User: The target is the bacterial NTP pyrophosphohydrolase MazG-like domain-containing protein.

Target sequence: MTKLEEEIEELKEALLLGEKEKAKDELGDILFVLVNLSRFLKVHPEKALSRTIRKFKTRFRYVEKRLQSMGKSFEQSNLAEMDGLWEEAKARSKRKARGAKAS

Starting minibinder: GLEEEFERALSALLELLASLDPETARTVASEIRDFARDNGFLDEDGESDPGRFDAALLELLDIKGAIPADREEVFRRFWVRESREGVRDAFRSS

Folding the sequences together gives this model.
């Protein structure tokens, strides 16, 4: 296990146990490592995070909207139904990308 | 290599942040912002908008907070899926 993976597991444990000061120390160590790695790798961690969240938000809102059109909330649905709707959201994104390339 | 290490670490951090209750997650987001400011957490390619990182994190937590507690498995399942895909895309785009 790498040093960074070890720090992440220690952060998870500290948060689970409610050990706030230990959690702050572990988070600080993780962030320090990420900053140094991002410099060496020339990767924008904000860009990667934002892109992931944007994709998730778009797909999640699609599922929410589809359930609402069925007269349902998340509480009135199940994992299998929502998984199917999630795959719909993904397929729409892929068709959009393929359609733009194929034309 | 270092790219794989960064990818795994960032994915694990994203998954961890998504696993927190909304109040704790807001506290962690605030700690990340303060840490970045106090310790020179910045990219060398030029200053990104630090508020964009905070805003993105808060949007994630807002979505999570809208999900009933007995449906958090749905959020986690979808988030894990997207976290893996999003981080891999970042490396391919750079």
């Amino acid at each position: 296990m790498t040093k960074l993976e070890e720090e992440i597991e220690e952060l998870k444990e500290a948060l689970l146990l409610g050990e706030k000061e230990k959690a702050k120390d572990e988070l600080g160590d993780i962030l320090f490592v990420l900053v140094n790695l991002s410099r060496f790798l020339k990767v924008h961690p904000e860009k990667a995070l934002s892109r992931t969240i944007r994709k998730f938000k778009t797909r999640f809102r699609y599922v929410e909207k589809r359930l609402q059109s069925m007269g349902k909330s998340f509480e009135q649905s199940n994992l299998a139904e929502m998984d199917g709707l999630w795959e719909e959201a993904k397929a729409r994104s892929k068709r959009k990308a393929r359609g733009a390339k194929a034309s | 290599g270092l790219e794989e290490e960064f990818e795994r670490a960032l994915s694990a951090l994203l998954e961890l942040l998504a696993s927190l209750d909304p109040e704790t997650a807001r506290t962690v987001a605030s700690e990340i912002r303060d840490f970045a400011r106090d310790n020179g957490f910045l990219d060398e390619d030029g200053e990104s908008d630090p508020g964009r990182f905070d805003a993105a994190l808060l949007e994630l937590l807002d979505i999570k907070g809208a999900i009933p507690a007995d449906r958090e498995e749905v959020f986690r399942r979808f988030w894990v899926r997207e976290s893996r895909e999003g981080v891999r895309d970042a490396f391919r785009s750079s």

The structures, and whether a mutation strengthens, weakens or preserves binding, are computed rather than measured.

Does the binder mutation Arg8Phe give a stronger or weaker predicted binder than the start?

Advisor: Neither; predicted binding is equivalent. An aromatic ring replaces a positive charge in binder helix 1, but neither version can be placed reliably on the target. The start remains the current lead.

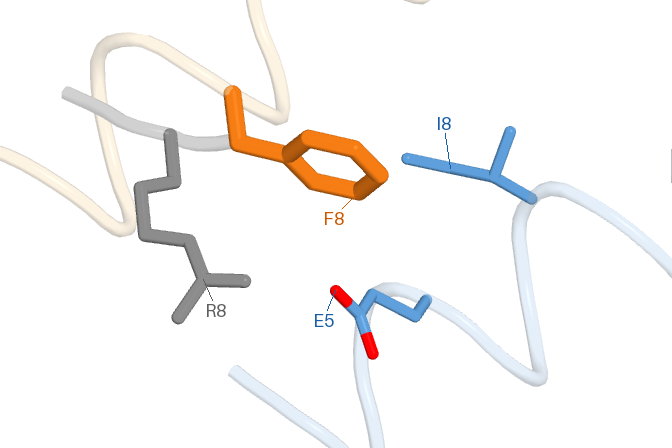
Arg8Phe near target Glu5 and Ile8, with the old side chain gray, the new one orange and target residues blue. Throughout, dashed lines are the polar contacts of just the one model drawn; the discussion ignores those that don't recur across predictions.

User: What is the expected affinity change for Asp62Phe?

Advisor: None to speak of, so the current lead stays. Trading an acid in helix 3 for a large hydrophobic ring leaves the binding mode unresolved.

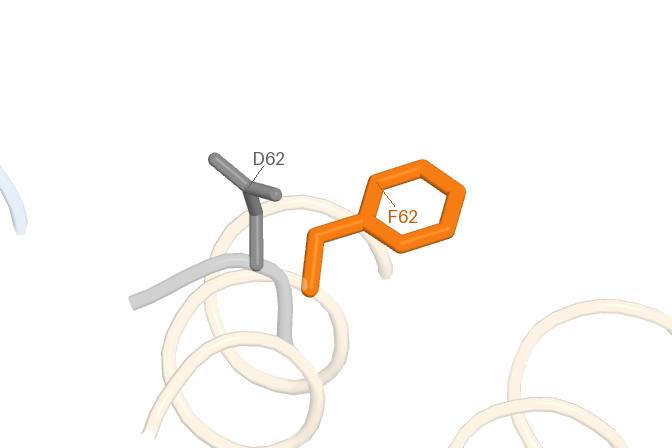
Asp62Phe, with the old binder overlaid on the new pose and no target residue close enough to draw.

User: Would you keep Phe78Tyr or drop it?

Advisor: Either way; predicted binding hardly shifts, and it is not carried forward. It adds a hydroxyl to a ring in helix 4, but there are still no dependable contacts to compare.

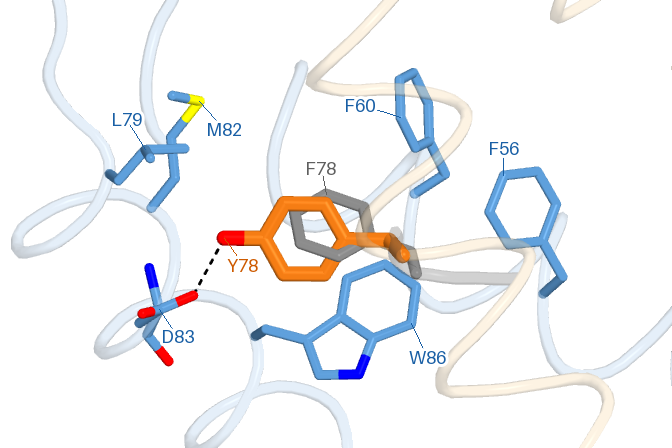
Phe78Tyr among target Phe56, Met82, Asp83 and Trp86.

User: I need a binder at least as good as the current lead. Does Phe6Asp/Ala9Val/Phe78Ala clear that bar?

Advisor: No, it is predicted to fall short. Helices 1 and 4 each lose an aromatic ring, while position 9 grows a little. Lost hydrophobic surface is a plausible cause, though neither design docks reliably.

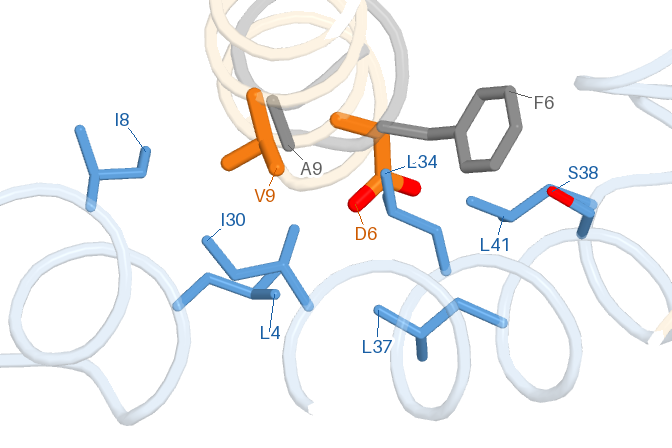
Phe6Asp and Ala9Val near target Leu4, Ile8, Leu34 and Leu37.

User: Which better describes Asp62Asn, stronger than the current lead or weaker?

Advisor: Stronger, by prediction, and it becomes the current lead. With a neutral amide replacing the acid in helix 3, the binder settles into a defined pose. Asn62 makes no consistent target contact, so contacts do not explain the gain. Nor does charge removal alone, since phenylalanine here did not help.

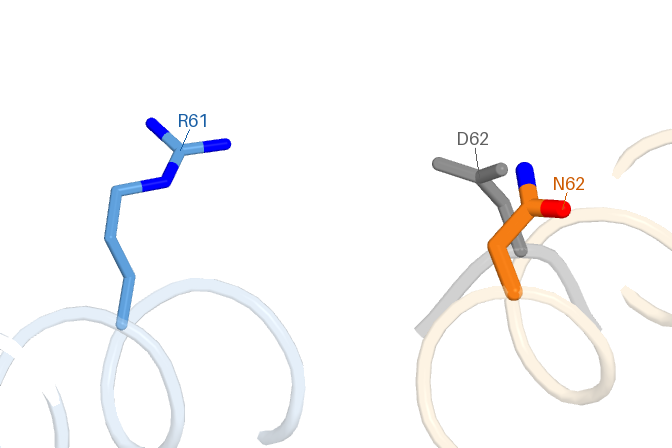
Asp62Asn with target Arg61.

User: How is affinity expected to change with Phe41Lys/Phe53Gln/Arg81Lys?

Advisor: A large decrease is expected. In the current lead, loop residue Phe41 rests on target Val35, Phe53 in helix 3 lies against target Glu46 and Leu49, and Arg81 in helix 4 forms salt bridges with target Asp83 and Glu87. The variant has no reliable placement. Replacing both rings with polar side chains probably costs more than the charge-preserving swap, but the effects are not separated.

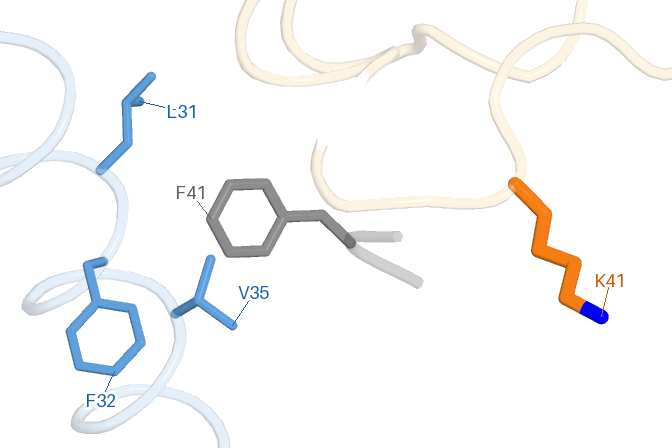
Phe41Lys overlaid on the earlier pose, beside target Leu31, Phe32 and Val35.

User: Should I keep or drop Glu5Ile/Glu82Phe/Phe91His?

Advisor: Drop it; predicted binding suffers. Binder Glu5, in helix 1, touches target Met1. In helix 4, Phe91 meets target Leu41 and Val43, while Glu82 pairs with target Arg59 and hydrogen-bonds to target Trp86. After mutation the pose is uncertain. Phenylalanine can make neither of those polar bonds, and histidine is less suited to a greasy patch, so either may contribute.

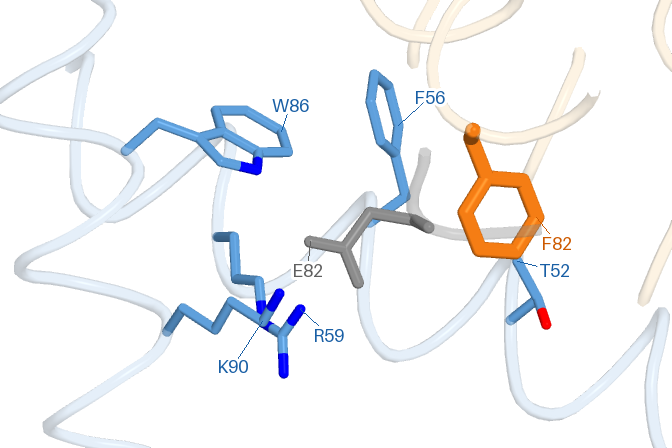
Glu82Phe overlaid on the earlier pose, near target Phe56, Arg59 and Trp86.

User: Is Ile32Met at least as good as the current lead?

Advisor: No, its modelled binding is weaker. Ile32 in helix 2 only grazes target Leu27 and Leu31, yet with methionine the binder no longer docks convincingly. Such light contacts explain little; perhaps the branched, less flexible isoleucine supports local packing better.

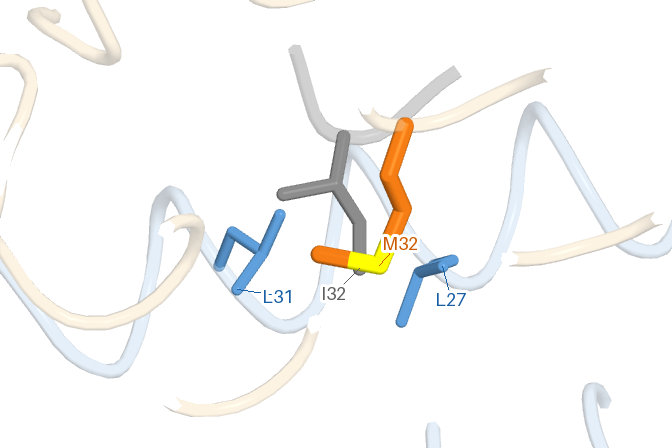
Ile32Met beside target Leu27 and Leu31.

User: Is Arg52Tyr/Glu82Gln/Gly86Leu a stronger binder or a weaker one?

Advisor: A weaker one, as predicted. Arg52 in helix 3 brushes target Ser50, and Gly86 in helix 4 brushes target Ala48 and Thr52. The variant's contacts are uncertain. Glutamine at 82 gives up the charge that pairs with target Arg59, and leucine may crowd the space that glycine leaves open.

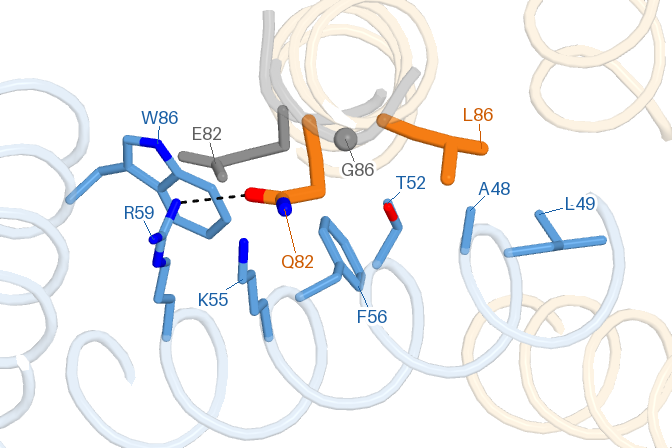
Glu82Gln and Gly86Leu near target Ala48, Thr52, Arg59 and Trp86.

User: What affinity change is expected from Ala56Met?

Advisor: A predicted increase, making this the current lead. Alanine in helix 3 scarcely reaches target Ser50 and Ile53, whereas methionine lies against target Glu46 and Leu49, plausibly filling empty space. Elsewhere, binder Leu10 gains target Pro45 and Leu49, and binder Phe53 gains target Val35. Some contacts go, including the salt bridge from binder Glu59 to target Lys57.

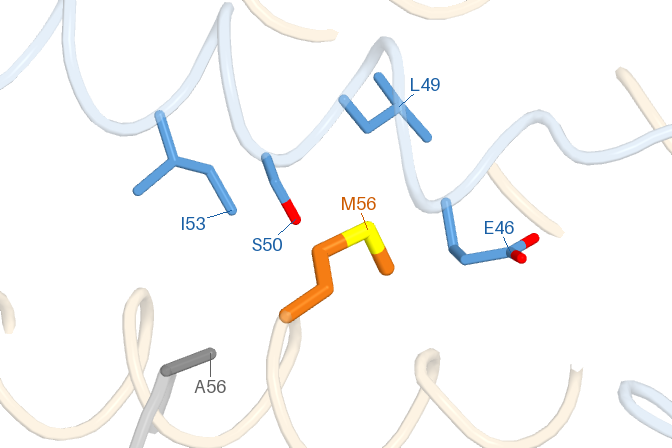
Ala56Met near target Glu46, Leu49, Ser50 and Ile53, with the old binder overlaid on the new pose.

User: Would you keep or drop Ile63Leu/Arg71Tyr/Phe78Tyr?

Advisor: Keep it; predicted binding improves greatly, and it becomes the current lead. In helix 3, Leu63 retains contact with target Lys57 and adds target Phe56. In helix 4, Tyr71 trades a salt bridge with target Glu64 for packing against it, and still meets target Phe74. Tyr78 stays against target Phe56, Met82 and Trp86, and now hydrogen-bonds to the backbone and side chain of target Asp83. Binder Phe35 and Leu60 also gain target Phe32 and Ile53, respectively.

Tyrosine suits a hydrophobic site with a polar rim, but no single mutation can take the credit. Phe78Tyr alone made no clear difference in the starting design, so any benefit probably depends on the other changes.

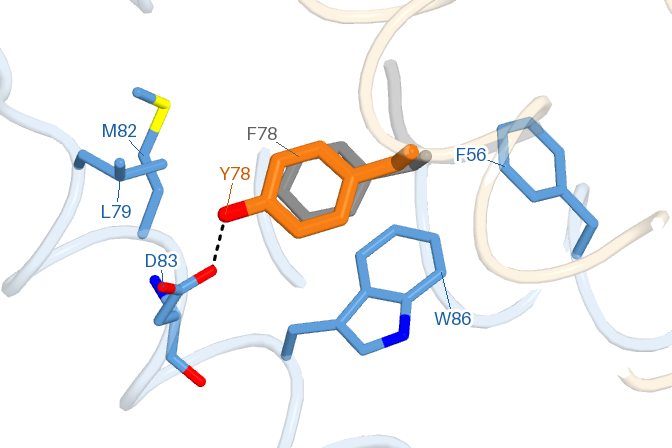
Phe78Tyr with target Phe56, Leu79, Met82, Asp83 and Trp86.

User: Does Leu13His/Glu59Asn/Tyr78Phe at least match the current lead?

Advisor: No, it is predicted to fall far short. Leu13 in helix 1 contacts target Ile8, while Glu59 in helix 3 hydrogen-bonds to target Ser50 and pairs with target Arg54. The variant loses its defined pose. A more polar residue at 13, a shorter neutral one at 59 and loss of the hydroxyl that binds target Asp83 could all contribute.

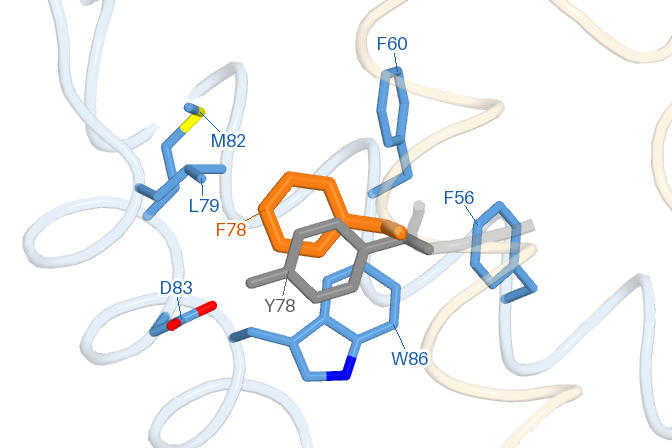
Tyr78Phe among target Phe56, Met82, Asp83 and Trp86.

User: Is Phe6Ile/Met56Ala/Tyr71Glu stronger or weaker than the current lead?

Advisor: Much weaker, by prediction. Phe6 in helix 1 spans target Leu4, Leu34, Leu37, Ser38, Leu41 and Val43, of which isoleucine keeps only Leu37. Ala56 meets target Leu49 and Ser50 but loses target Glu46 and Ile53. Glu71 touches target Phe60 and Phe74 but brings negative charge close to target Glu64. Thinner packing and repulsion probably outweigh gains such as a salt bridge from binder Glu31 to target Lys24.

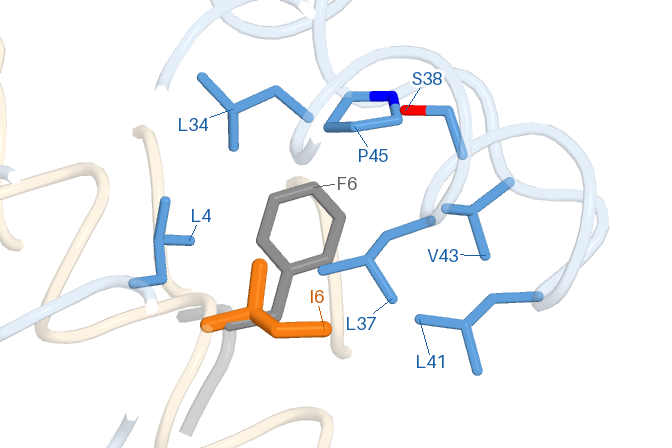
Phe6Ile near target Leu4, Leu34, Leu37, Leu41 and Val43.

User: What is the expected affinity change for Phe41Leu?

Advisor: A large predicted decrease. The binder's loop phenylalanine covers target Leu31, Phe32 and Val35, while leucine holds no lasting contact. Binder Glu59 also loses its salt bridge with target Arg54, and new contacts elsewhere do not compensate. This lone mutation suggests that hydrophobicity is not enough here, and that the ring's reach and flat face matter.

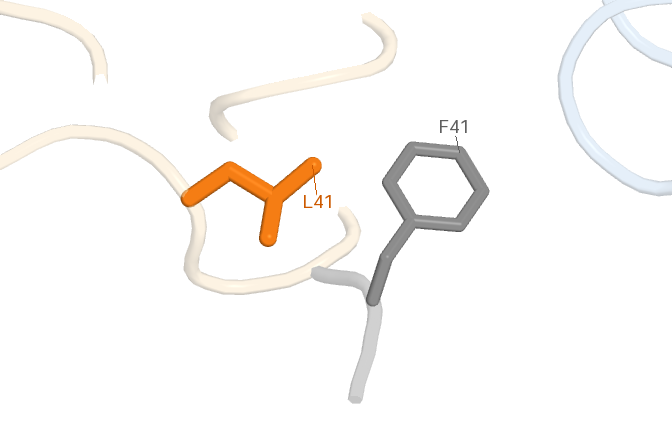
Phe41Leu, with the old binder overlaid on the new pose and no target residue near enough to draw.

User: Is Ala12Arg one to keep or drop?

Advisor: Either way; computed binding is about the same, and the current lead stays. Alanine in helix 1 has no regular target partner, and arginine only skims target Glu5, without a salt bridge. Binder Ile67 loses contact with target Phe60. Position 12 appears peripheral.

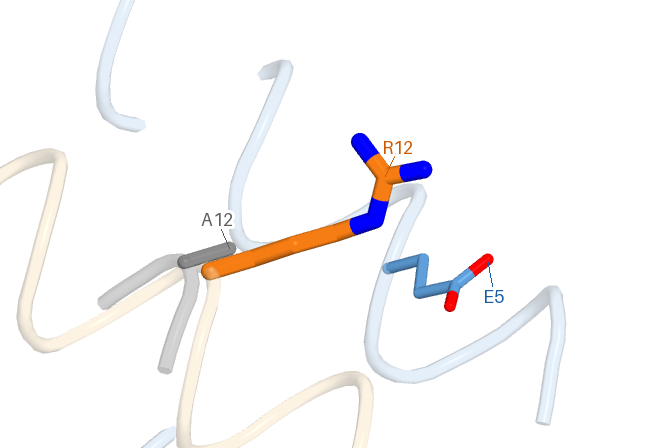
Ala12Arg beside target Glu5.

User: Does Val74Lys/Arg81Glu/Glu82Ile meet the bar set by the current lead?

Advisor: No, predicted binding falls far below it. In helix 4, Val74 sits against target Phe74 and Met82, Arg81 pairs with target Asp83, and Glu82 bonds to target Arg59 and Trp86. The variant cannot be placed reliably, plausibly because it puts a charge on a hydrophobic patch, reverses one salt-bridging charge and removes another.

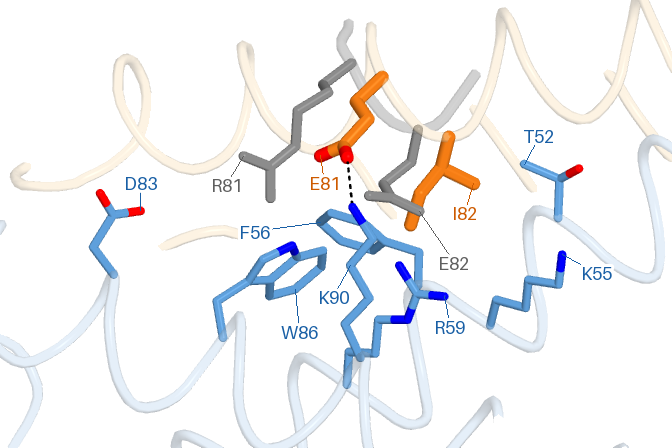
Glu82Ile and Arg81Glu near target Phe56, Arg59, Asp83 and Trp86.

User: Which design is best overall?

Advisor: The one carrying Ala56Met/Asp62Asn/Ile63Leu/Arg71Tyr/Phe78Tyr. It is predicted to bind far better than the start, with a confidently modelled interface.

Final sequence: GLEEEFERALSALLELLASLDPETARTVASEIRDFARDNGFLDEDGESDPGRFDAMLLELLNLKGAIPADYEEVFRRYWVRESREGVRDAFRSS

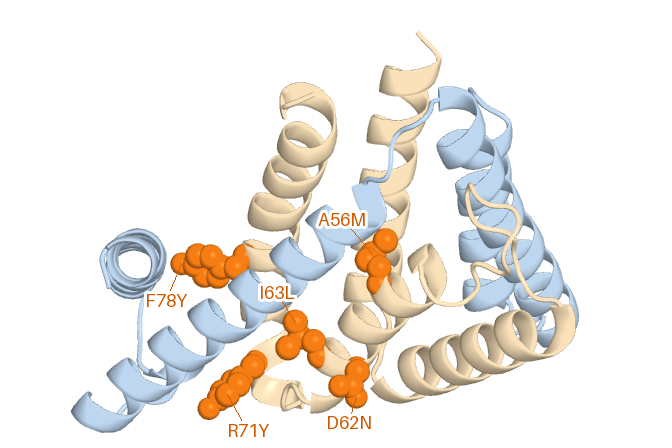
The whole final complex, with the target pale blue, the binder pale orange and side chains that differ from the start as orange spheres.

User: What does this target want from a binder?

Advisor: The predictions favor broad hydrophobic coverage of its helices. Binder Phe6 covers the patch around target Leu34 and Leu37, binder Phe41 covers target Leu31, Phe32 and Val35, and binder Phe53 reaches from target Val35 to Pro45. A long nonpolar side chain at binder position 56 meets target Leu49 and Ile53. Single mutations support binder Phe41 and Met56, along with Ile32 and Asn62, whose roles are less clear.

Grouped mutations suggest keeping binder Leu63, Tyr71, Val74 and Tyr78 against the surface formed by target Phe56, Phe74, Met82 and Trp86. They also favor matched polar partners: binder Tyr78 and Arg81 with target Asp83, binder Glu82 with target Arg59 and Trp86, and binder Glu59 with target Ser50 and Arg54.

The predictions argue against shrinking the aromatic anchors, putting polar or charged groups on hydrophobic patches, removing the acid at binder position 82, or placing acids beside target Glu64 and Asp83.